The target is a DUF371 domain-containing protein from Thermoproteota.

Target sequence: MNPSKGCALIAVDVVRARGHRNVRALHRTTLEITRDDYLTPRGDCILGVSADKAAAHLSREVREVLRRPLSVLVLVLESGGVRDVVLAQGSERLSLSDERRIVVRRSSYVAGDTIGVRANKAAVDIDRRLVERLRRGEELVAYVIALDIGEVLRRAGYEAPSEG

Starting minibinder sequence: MKGYKELDKKQQANILLSLAKGYILLLNGKPNDVDDLVDDDVDRIFPNSKKLRKFHKKKIKKAFKKLMKGGKPPTLKEFLKEVKKIRNE

Computed backbone of the complex, before any changes:
Amino acid sequence: MNPSKGCALIAVDVVRARGHRNVRALHRTTLEITRDDYLTPRGDCILGVSADKAAAHLSREVREVLRRPLSVLVLVLESGGVRDVVLAQGSERLSLSDERRIVVRRSSYVAGDTIGVRANKAAVDIDRRLVERLRRGEELVAYVIALDIGEVLRRAGYEAPSEG
Amino acid sequence: MKGYKELDKKQQANILLSLAKGYILLLNGKPNDVDDLVDDDVDRIFPNSKKLRKFHKKKIKKAFKKLMKGGKPPTLKEFLKEVKKIRNE
């Protein structure tokens, strides 16, 4: 135990949602999980509906780590044993205030629903086998993993840049 | 050419974040996804300089090529050694 005990290196939360026959996962720049219980074909960023959590409902620990300057989001999406992994970064600009949805973006744009920016995948990039399970209405489990890379570097004896 | 040391703090942070994300791809058995991740990140970091994009893409991809040699996931120590090399640029 040491002075950095209250500075979590990793935080994890789980969001459970349902697939929907209208999941298309064709949006090129975002992906979304929503607490709404409906989905039309126009919602082409949405992967899951009826989620038990939106951005504001993620654990305090995840929300705290994602707001750090050198933080990474690892979003693991699973349905029926098929997995895909989305990598994004957090930001000090994240408010994590939205109560209806979770959005991950390839861009650096931030709104209250945004949990990750500069992602390597949007909806269009999600494994089609996973999308097909979601189209059948199967459960979507999203593991929201927040990593403090700045703290990793500091513990290894490296000086991490601050956002200044 | 501006190496890591000559970049501003936001650029430095985003380079480190790209390295971390790429390392996570290697740990998850997705080495073929690293080049696209690096390209996207570096394009975002240096939107106004083709020369800086080429330079930093080359440096970061060289680090990951080294980390992929050996045919097994790199250790954290091996990753941090490559991070140190880039930070000393």

All structures and binding effects described here are predicted by computation, not measured in a laboratory.

## Variant 1: Leu80 and Val83

Binder helix 4 receives phenylalanine in place of Leu80 and isoleucine in place of Val83. Leu80 rests against target Tyr158 and makes a backbone hydrogen bond to it, while Val83 grazes target Leu153.

The variant is inferior by the score, so the starting design remains the parent, the design on which further mutations are made. Phe80 reaches target Val152, Leu153, Ala156 and Tyr158 but lacks the hydrogen bond, and Ile83 stays marginal. The extra bulk may shift the helix, though neither mutation is tested alone.

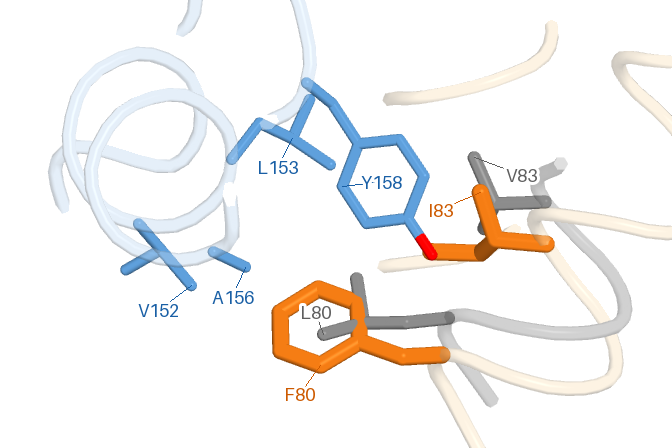
Phenylalanine in place of Leu80 and isoleucine in place of Val83, with old side chains gray, new ones orange, and target Val152, Leu153, Ala156 and Tyr158 blue. Here and below, any dashes link polar atoms that lie close in one sampled model; a bond that most other predictions lack is treated as absent in the text.

## Variant 2: Lys21

Binder helix 1 takes glycine in place of Lys21. The lysine lies against target Val72, Leu87 and Ala88, and hydrogen-bonds to Gln89 and the backbone of Arg118.

This mutation is expected to reduce affinity sharply. The binder can no longer be placed reliably on the target. Glycine probably removes an anchor that combines nonpolar packing with hydrogen bonding, and it may also loosen the helix.

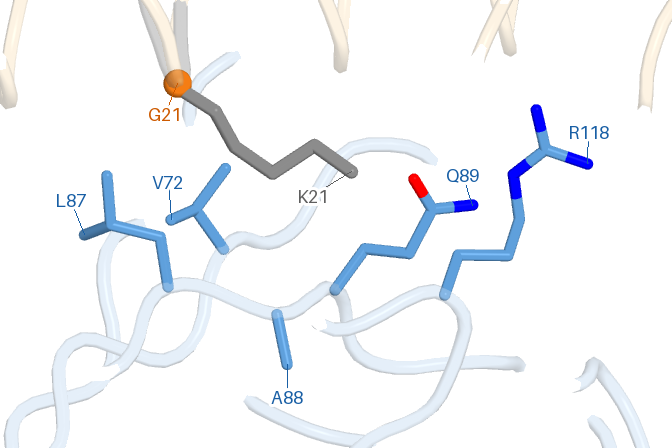
Glycine in place of Lys21, overlaid on the parent's pose beside target Val72, Leu87, Ala88, Gln89 and Arg118.

## Variant 3: Ala20

The mutation is phenylalanine in place of Ala20, a helix 1 residue whose methyl group touches target Ile149.

By the score, the variant is superior, and it becomes the parent. The ring spans Ile149, Val152 and Leu153 on a target helix, apparently covering a hydrophobic patch that alanine leaves open. Binder Leu17 and Leu76 also gain contact with that patch, although binder Asn14 loses its hydrogen bond to target Gln89.

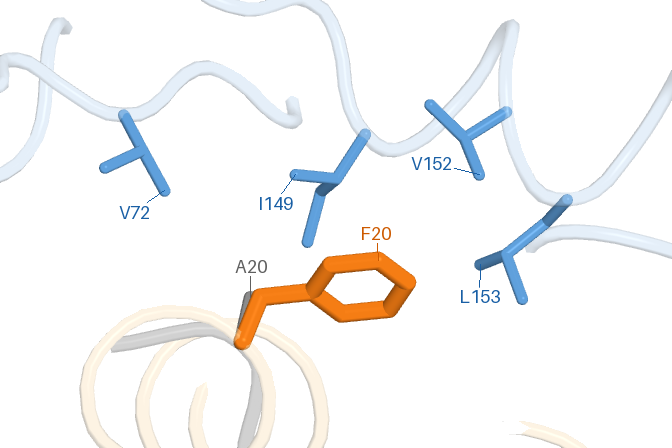
Phenylalanine in place of Ala20, with target Val72, Ile149, Val152 and Leu153.

## Variant 4: Asn28 and Asp33

This variant has tryptophan in place of Asn28 on helix 1 and glutamine in place of Asp33 on helix 2. In the parent, Asn28 touches target Val85, and Asp33 forms a salt bridge with target Lys121.

Together the mutations are expected to enhance affinity, and both join Phe20 in the new parent. Trp28 covers target Val76 as well as Val85, Gln33 hydrogen-bonds to target Lys121, and the bond from binder Asn14 returns. Wider coverage of the strand valines is a plausible reason, but the glutamine may contribute too.

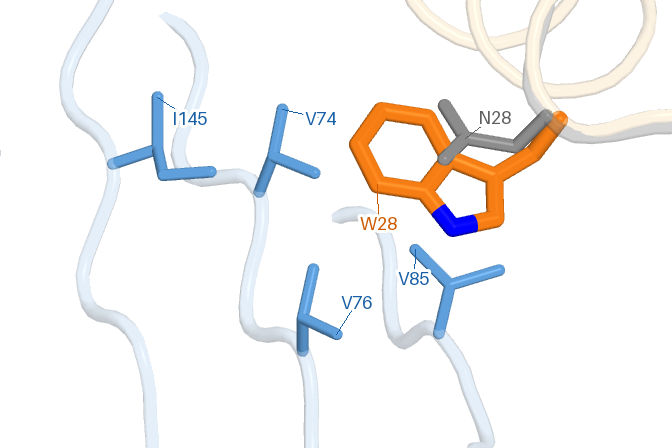
Tryptophan in place of Asn28, with target Val74, Val76, Val85 and Ile145.

## Variant 5: Arg87

Helix 4 carries methionine in place of Arg87, which hydrogen-bonds to the backbone of target Glu159.

Predicted affinity is essentially unchanged, and the parent stays. Met87 gives up the hydrogen bond and leans on target Tyr158, suggesting a roughly even trade of a polar contact for a nonpolar one.

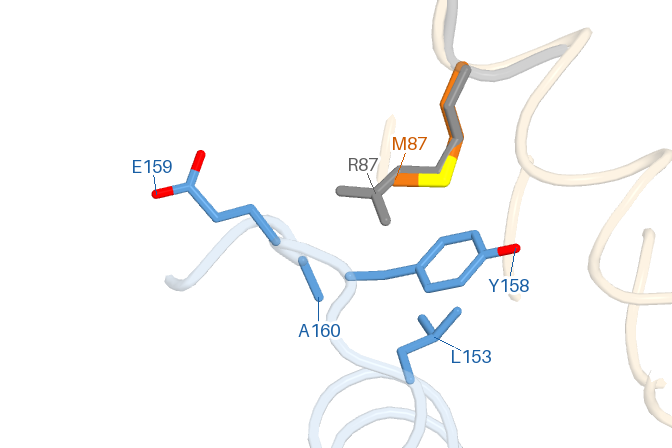
Methionine in place of Arg87, with target Leu153, Tyr158, Glu159 and Ala160.

## Variant 6: Leu25 and Trp28

Helix 1 receives glutamine in place of Leu25 and methionine in place of Trp28. The leucine contacts target Leu87, and the tryptophan covers target Val76 and Val85.

The result is inferior to the parent by the score. Gln25 still meets target Leu87, while Met28 keeps Val85 but loses Val76. Both a polar amide and a narrower side chain probably cover these hydrophobic strands less well, and their effects cannot be separated.

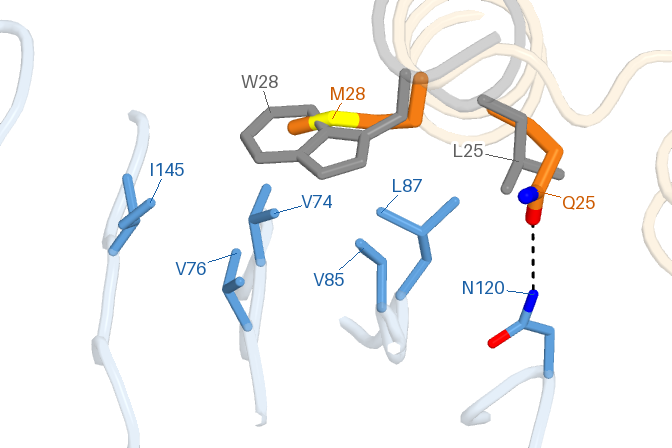
Glutamine in place of Leu25 and methionine in place of Trp28, near target Val76, Val85 and Leu87.

## Variant 7: Leu16 and Leu37

The mutations are isoleucine in place of Leu16 on helix 1 and glutamine in place of Leu37 on helix 2. These leucines sit against target Pro161 and Asn120, respectively.

The pair is expected to reduce affinity greatly. Ile16 keeps its contact, but Gln37 only skims target Asn120. Binder Leu17 also loses target Ser71 and Ile149, and binder Lys21 loses target Ala88. Isoleucine's branching near the backbone may disturb helix 1, or glutamine may weaken the seating of helix 2.

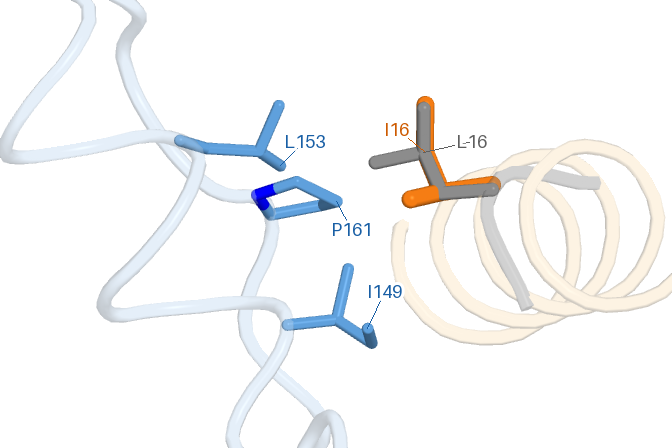
Isoleucine in place of Leu16, with target Ile149, Leu153 and Pro161.

## Variant 8: Tyr4

A binder loop takes phenylalanine in place of Tyr4, which just brushes target Pro161.

By the score, the variant is about level with the parent and is not adopted. Phe4 has no persistent target contact, while binder Leu16 gains one with target Leu153. The tyrosine hydroxyl seems to matter little at this edge of the interface.

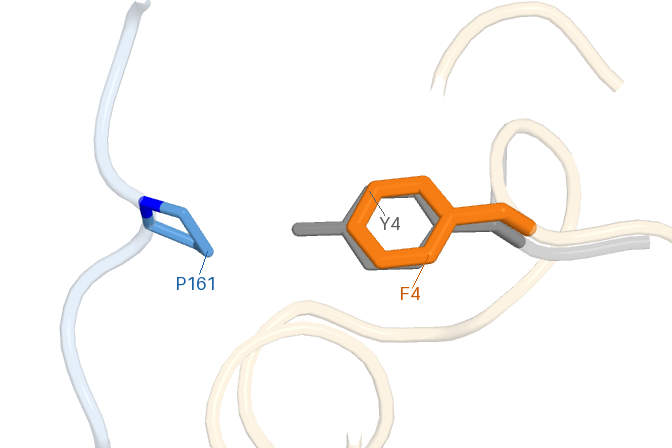
Phenylalanine in place of Tyr4, with target Pro161.

## Variant 9: Asp8 and Phe20

This variant combines threonine in place of Asp8 with leucine in place of Phe20. Asp8 lies in a loop without lasting target contact, whereas Phe20 spans target Ile149, Val152 and Leu153.

The combination is far inferior by the score. Thr8 likewise makes no lasting contact, and Leu20 reaches only target Ile149. Binder Leu17, Lys21 and Leu37 lose contacts too. Removal of the ring is the likelier cause, since leucine, like alanine, falls short of the full patch, but an effect of Thr8 cannot be excluded.

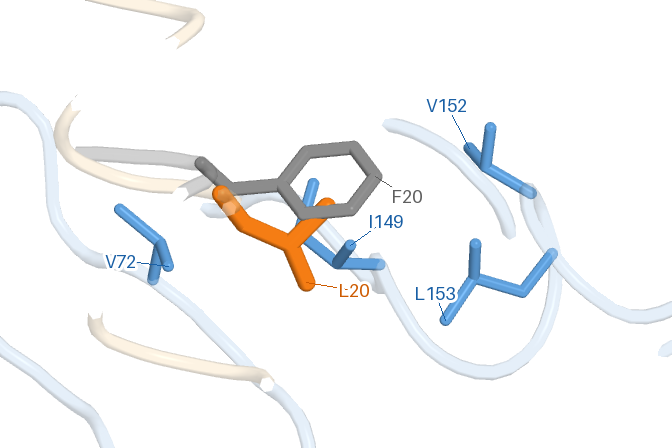
Leucine in place of Phe20, with target Val72, Ile149, Val152 and Leu153.

## Variant 10: Ile24 and Asp41

The binder receives phenylalanine in place of Ile24 on helix 1 and glutamate in place of Asp41 on helix 2. Ile24 nestles against target Val74 and Leu87, and Asp41 grazes target Arg118.

These mutations are expected to reduce affinity. Glu41 remains marginal, while Phe24 adds target Val72 and Leu147. However, binder Lys21 loses Val72, binder Leu17 loses target Ser71, and the hydrogen bond from binder Asn14 disappears. The ring may win its contacts by crowding out its neighbors.

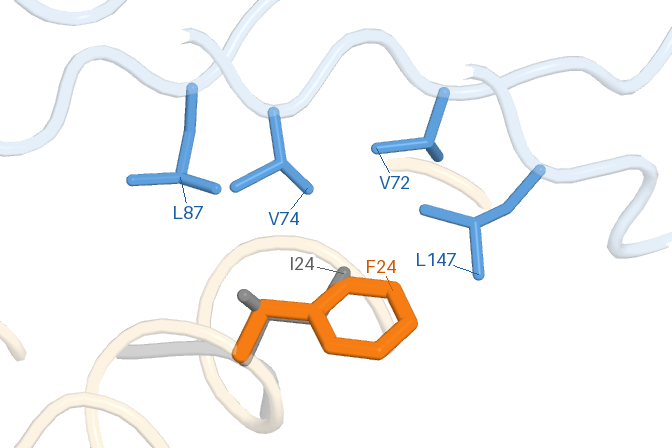
Phenylalanine in place of Ile24, with target Val72, Val74, Leu87 and Leu147.

## Variant 11: Ala13 and Arg44

Here helix 1 has glutamate in place of Ala13, and helix 2 has methionine in place of Arg44. Ala13 lightly touches target Leu70 and Pro161. Arg44 lies along target Arg118 and hydrogen-bonds to the backbones of Arg106, Arg118 and Ala119, close to the like charge of Arg106.

Expected affinity hardly moves, and the parent is retained. Glu13 settles against target Leu70 and Pro161. Met44 keeps only the packing with target Arg118, to which binder Asp40 gains a backbone hydrogen bond. New contacts and reduced repulsion may offset the lost bonds.

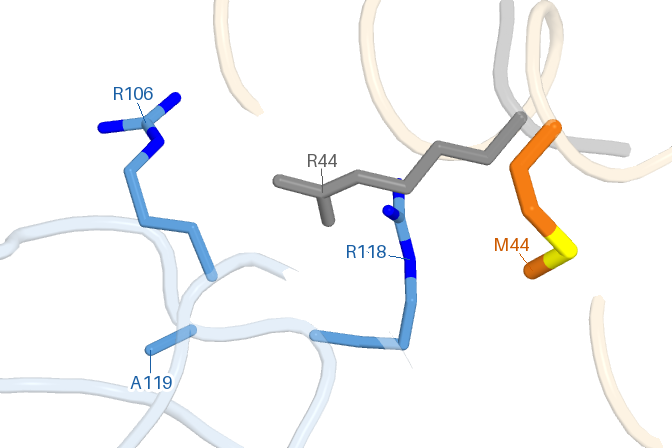
Methionine in place of Arg44, with target Arg106, Arg118 and Ala119.

## Variant 12: Leu17

Helix 1 takes isoleucine in place of Leu17, which contacts target Leu70, Ser71, Gln89 and Ile149.

The score puts the variant roughly on a par with the parent, which stays. Ile17 keeps these contacts except Ser71, and binder Lys21 loses its hydrogen bond to target Gln89. A hydrophobic side chain of the same size appears to preserve enough of the fit.

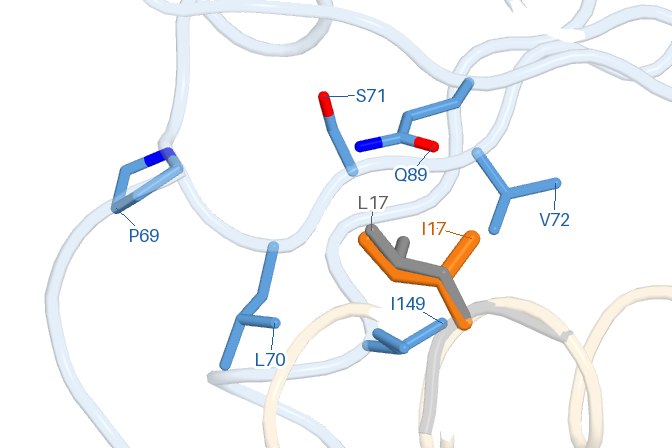
Isoleucine in place of Leu17, near target Leu70, Ser71, Gln89 and Ile149.

## Variant 13: Gln12 and Phe20

Helix 1 carries methionine in place of Gln12 and tyrosine in place of Phe20. Gln12 touches target Pro161, and Phe20 covers target Ile149, Val152 and Leu153.

A large reduction in affinity is expected. Met12 keeps the proline contact, but Tyr20 loses target Leu153, and binder Leu17 loses target Ser71. The tyrosine hydroxyl is probably costly to bury among nonpolar side chains, although Met12 could share responsibility.

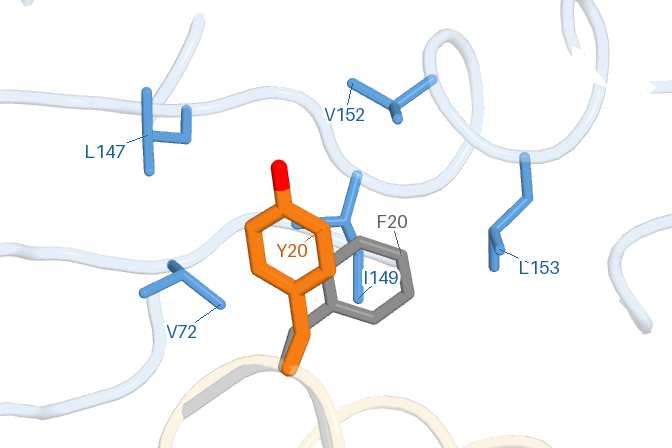
Tyrosine in place of Phe20, with target Val72, Leu147, Ile149, Val152 and Leu153.

## Variant 14: Gln12 and Arg44

The mutations are leucine in place of Gln12, which meets target Pro161, and tyrosine in place of Arg44, which bonds to the target backbone at Arg106, Arg118 and Ala119.

Neither design is clearly superior by the score, so the parent stands. Leu12 keeps the proline contact, and Tyr44 rests against target Ser108 and Arg118. Binder Asp40 moves its salt bridge from target Arg106 to Arg118, which also pairs with binder Asp41. This polar network seems able to rearrange at little cost.

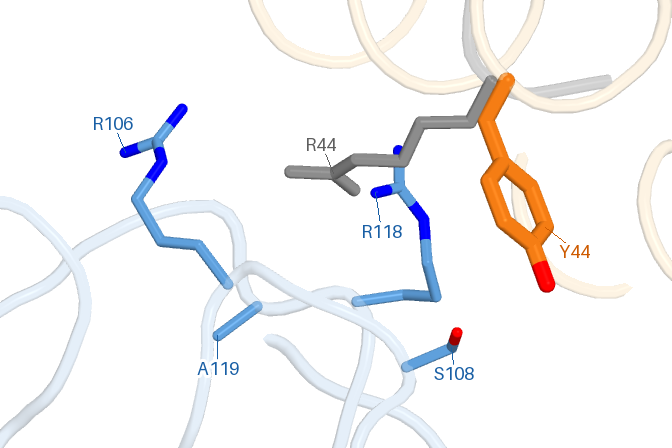
Tyrosine in place of Arg44, with target Arg106, Ser108, Arg118 and Ala119.

## Variant 15: Lys21 and Asp43

This variant has isoleucine in place of Lys21 and serine in place of Asp43. Lys21 crosses target Val72, Leu87 and Ala88 and bonds to Gln89 and Arg118. Asp43, on binder helix 2, has no consistent target contact.

By the score, the variant is markedly inferior. Ile21 retains target Val72 and Leu87 without the hydrogen bonds, and Ser43 remains unengaged. Binder Asn14, Leu17 and Leu37 also lose contacts. Hydrophobic packing alone probably cannot substitute for lysine, though the serine's effect is not isolated.

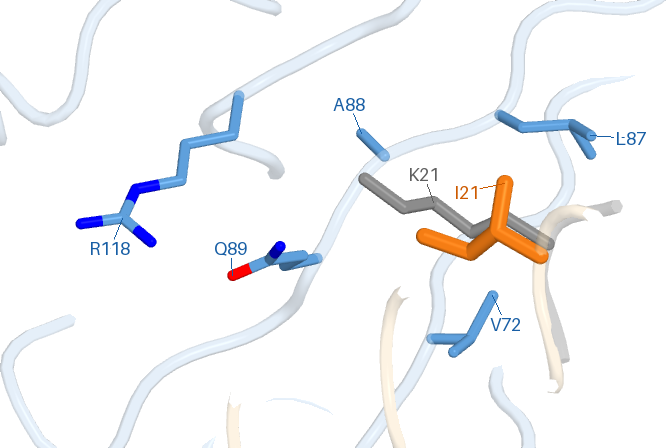
Isoleucine in place of Lys21, with target Val72, Leu87, Ala88, Gln89 and Arg118.

## Variant 16: Lys21

The sole mutation is serine in place of Lys21, whose chain lies across the target strands and bonds to Gln89 and the Arg118 backbone.

Serine is expected to reduce affinity steeply. It touches only target Leu87, and binder Asn14 and Leu17 again lose contacts. A short polar group apparently cannot reach lysine's partners. With the glycine and isoleucine results, this suggests a need for both length and a hydrogen-bonding tip.

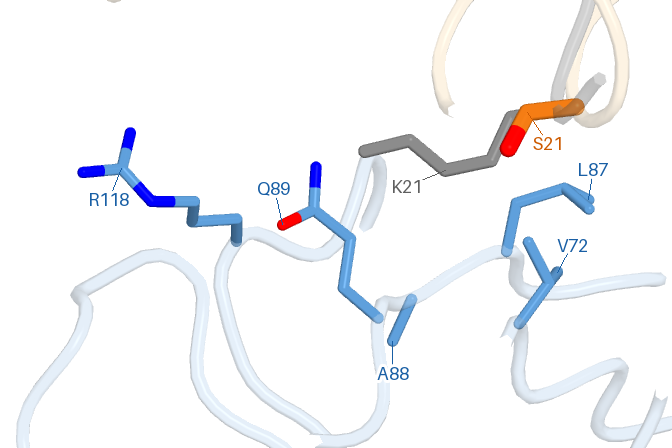
Serine in place of Lys21, with target Val72, Leu87, Ala88, Gln89 and Arg118.

## Variant 17: Asp40 and Val83

The binder takes asparagine in place of Asp40 on helix 2 and arginine in place of Val83 on helix 4. Asp40 forms a salt bridge with target Arg106, and Val83 skims target Leu153.

The variant is far inferior by the score. Its predicted placement is too uncertain for contacts to explain why. Neutralizing the aspartate, bringing a large charged group toward a hydrophobic surface, or both could be responsible.

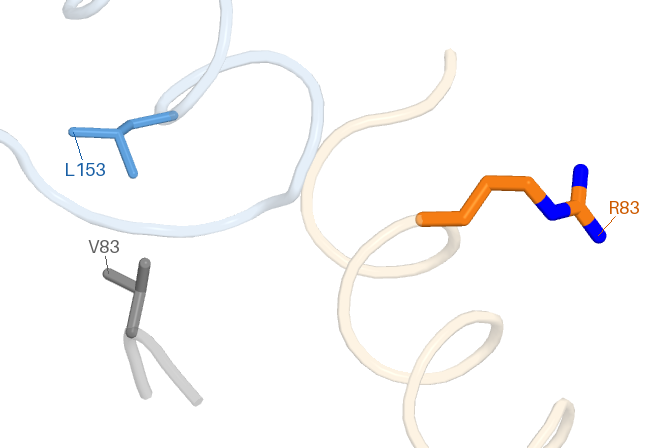
Arginine in place of Val83, overlaid on the parent's pose beside target Leu153.

## Variant 18: Lys84

Helix 4 receives aspartate in place of Lys84, which leans on target Tyr158.

No appreciable change in affinity is expected, and the parent is kept. Asp84 still touches the tyrosine, so this contact seems to depend little on the sign of the charge.

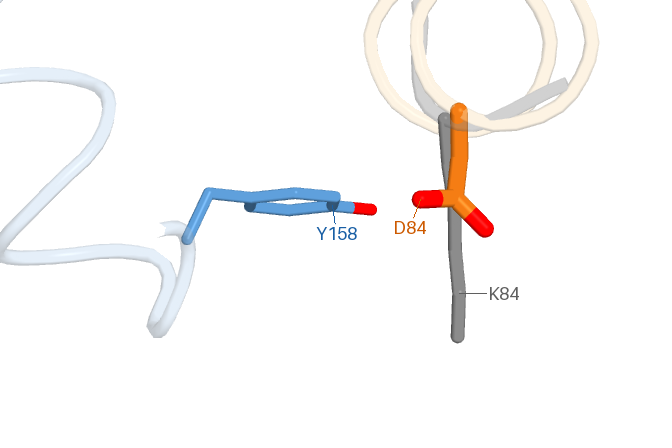
Aspartate in place of Lys84, with target Tyr158.

## The resulting design

The best design overall is variant 4, with phenylalanine in place of Ala20, tryptophan in place of Asn28 and glutamine in place of Asp33. It is far superior to the starting design by the score, and its interface is predicted with confidence.

Final sequence: MKGYKELDKKQQANILLSLFKGYILLLWGKPNQVDDLVDDDVDRIFPNSKKLRKFHKKKIKKAFKKLMKGGKPPTLKEFLKEVKKIRNE

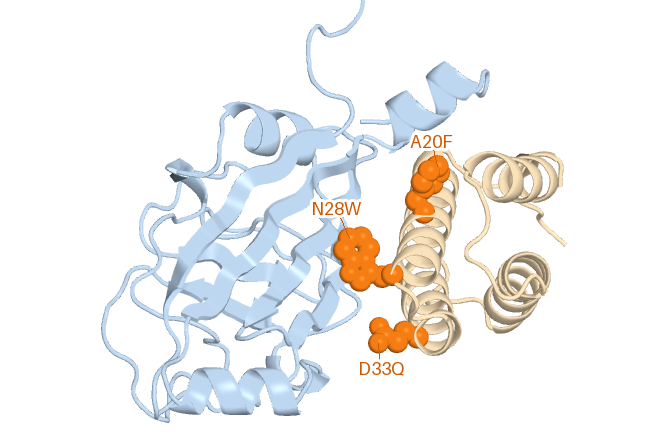
The whole final complex, with the target pale blue, the binder pale orange, and side chains that differ from the start as orange spheres.

## What the target wants from a binder

The predictions favor an interface centered on binder helix 1. Phenylalanine is preferred at position 20, against target Ile149, Val152 and Leu153, and lysine at 21, where it both packs and hydrogen-bonds. Binder Ile24, Leu25 and Trp28 give the favored hydrophobic cover for the target strands, though the evidence for each comes from paired mutations. Position 17 accepts leucine or isoleucine.

With the same caution about paired mutations, the predictions support keeping binder Leu16, Gln33, Leu37, Leu80 and Val83, along with an acidic Asp40 facing the target arginines. Binder positions 4, 44, 84 and 87 tolerate the replacements tried.

The predictions disfavor a smaller or hydroxyl-bearing side chain at 20 and a short or purely nonpolar one at 21. They also caution against adding bulk indiscriminately: phenylalanine at 24 or 80 touches more of the target, yet the variants carrying it are inferior by the score.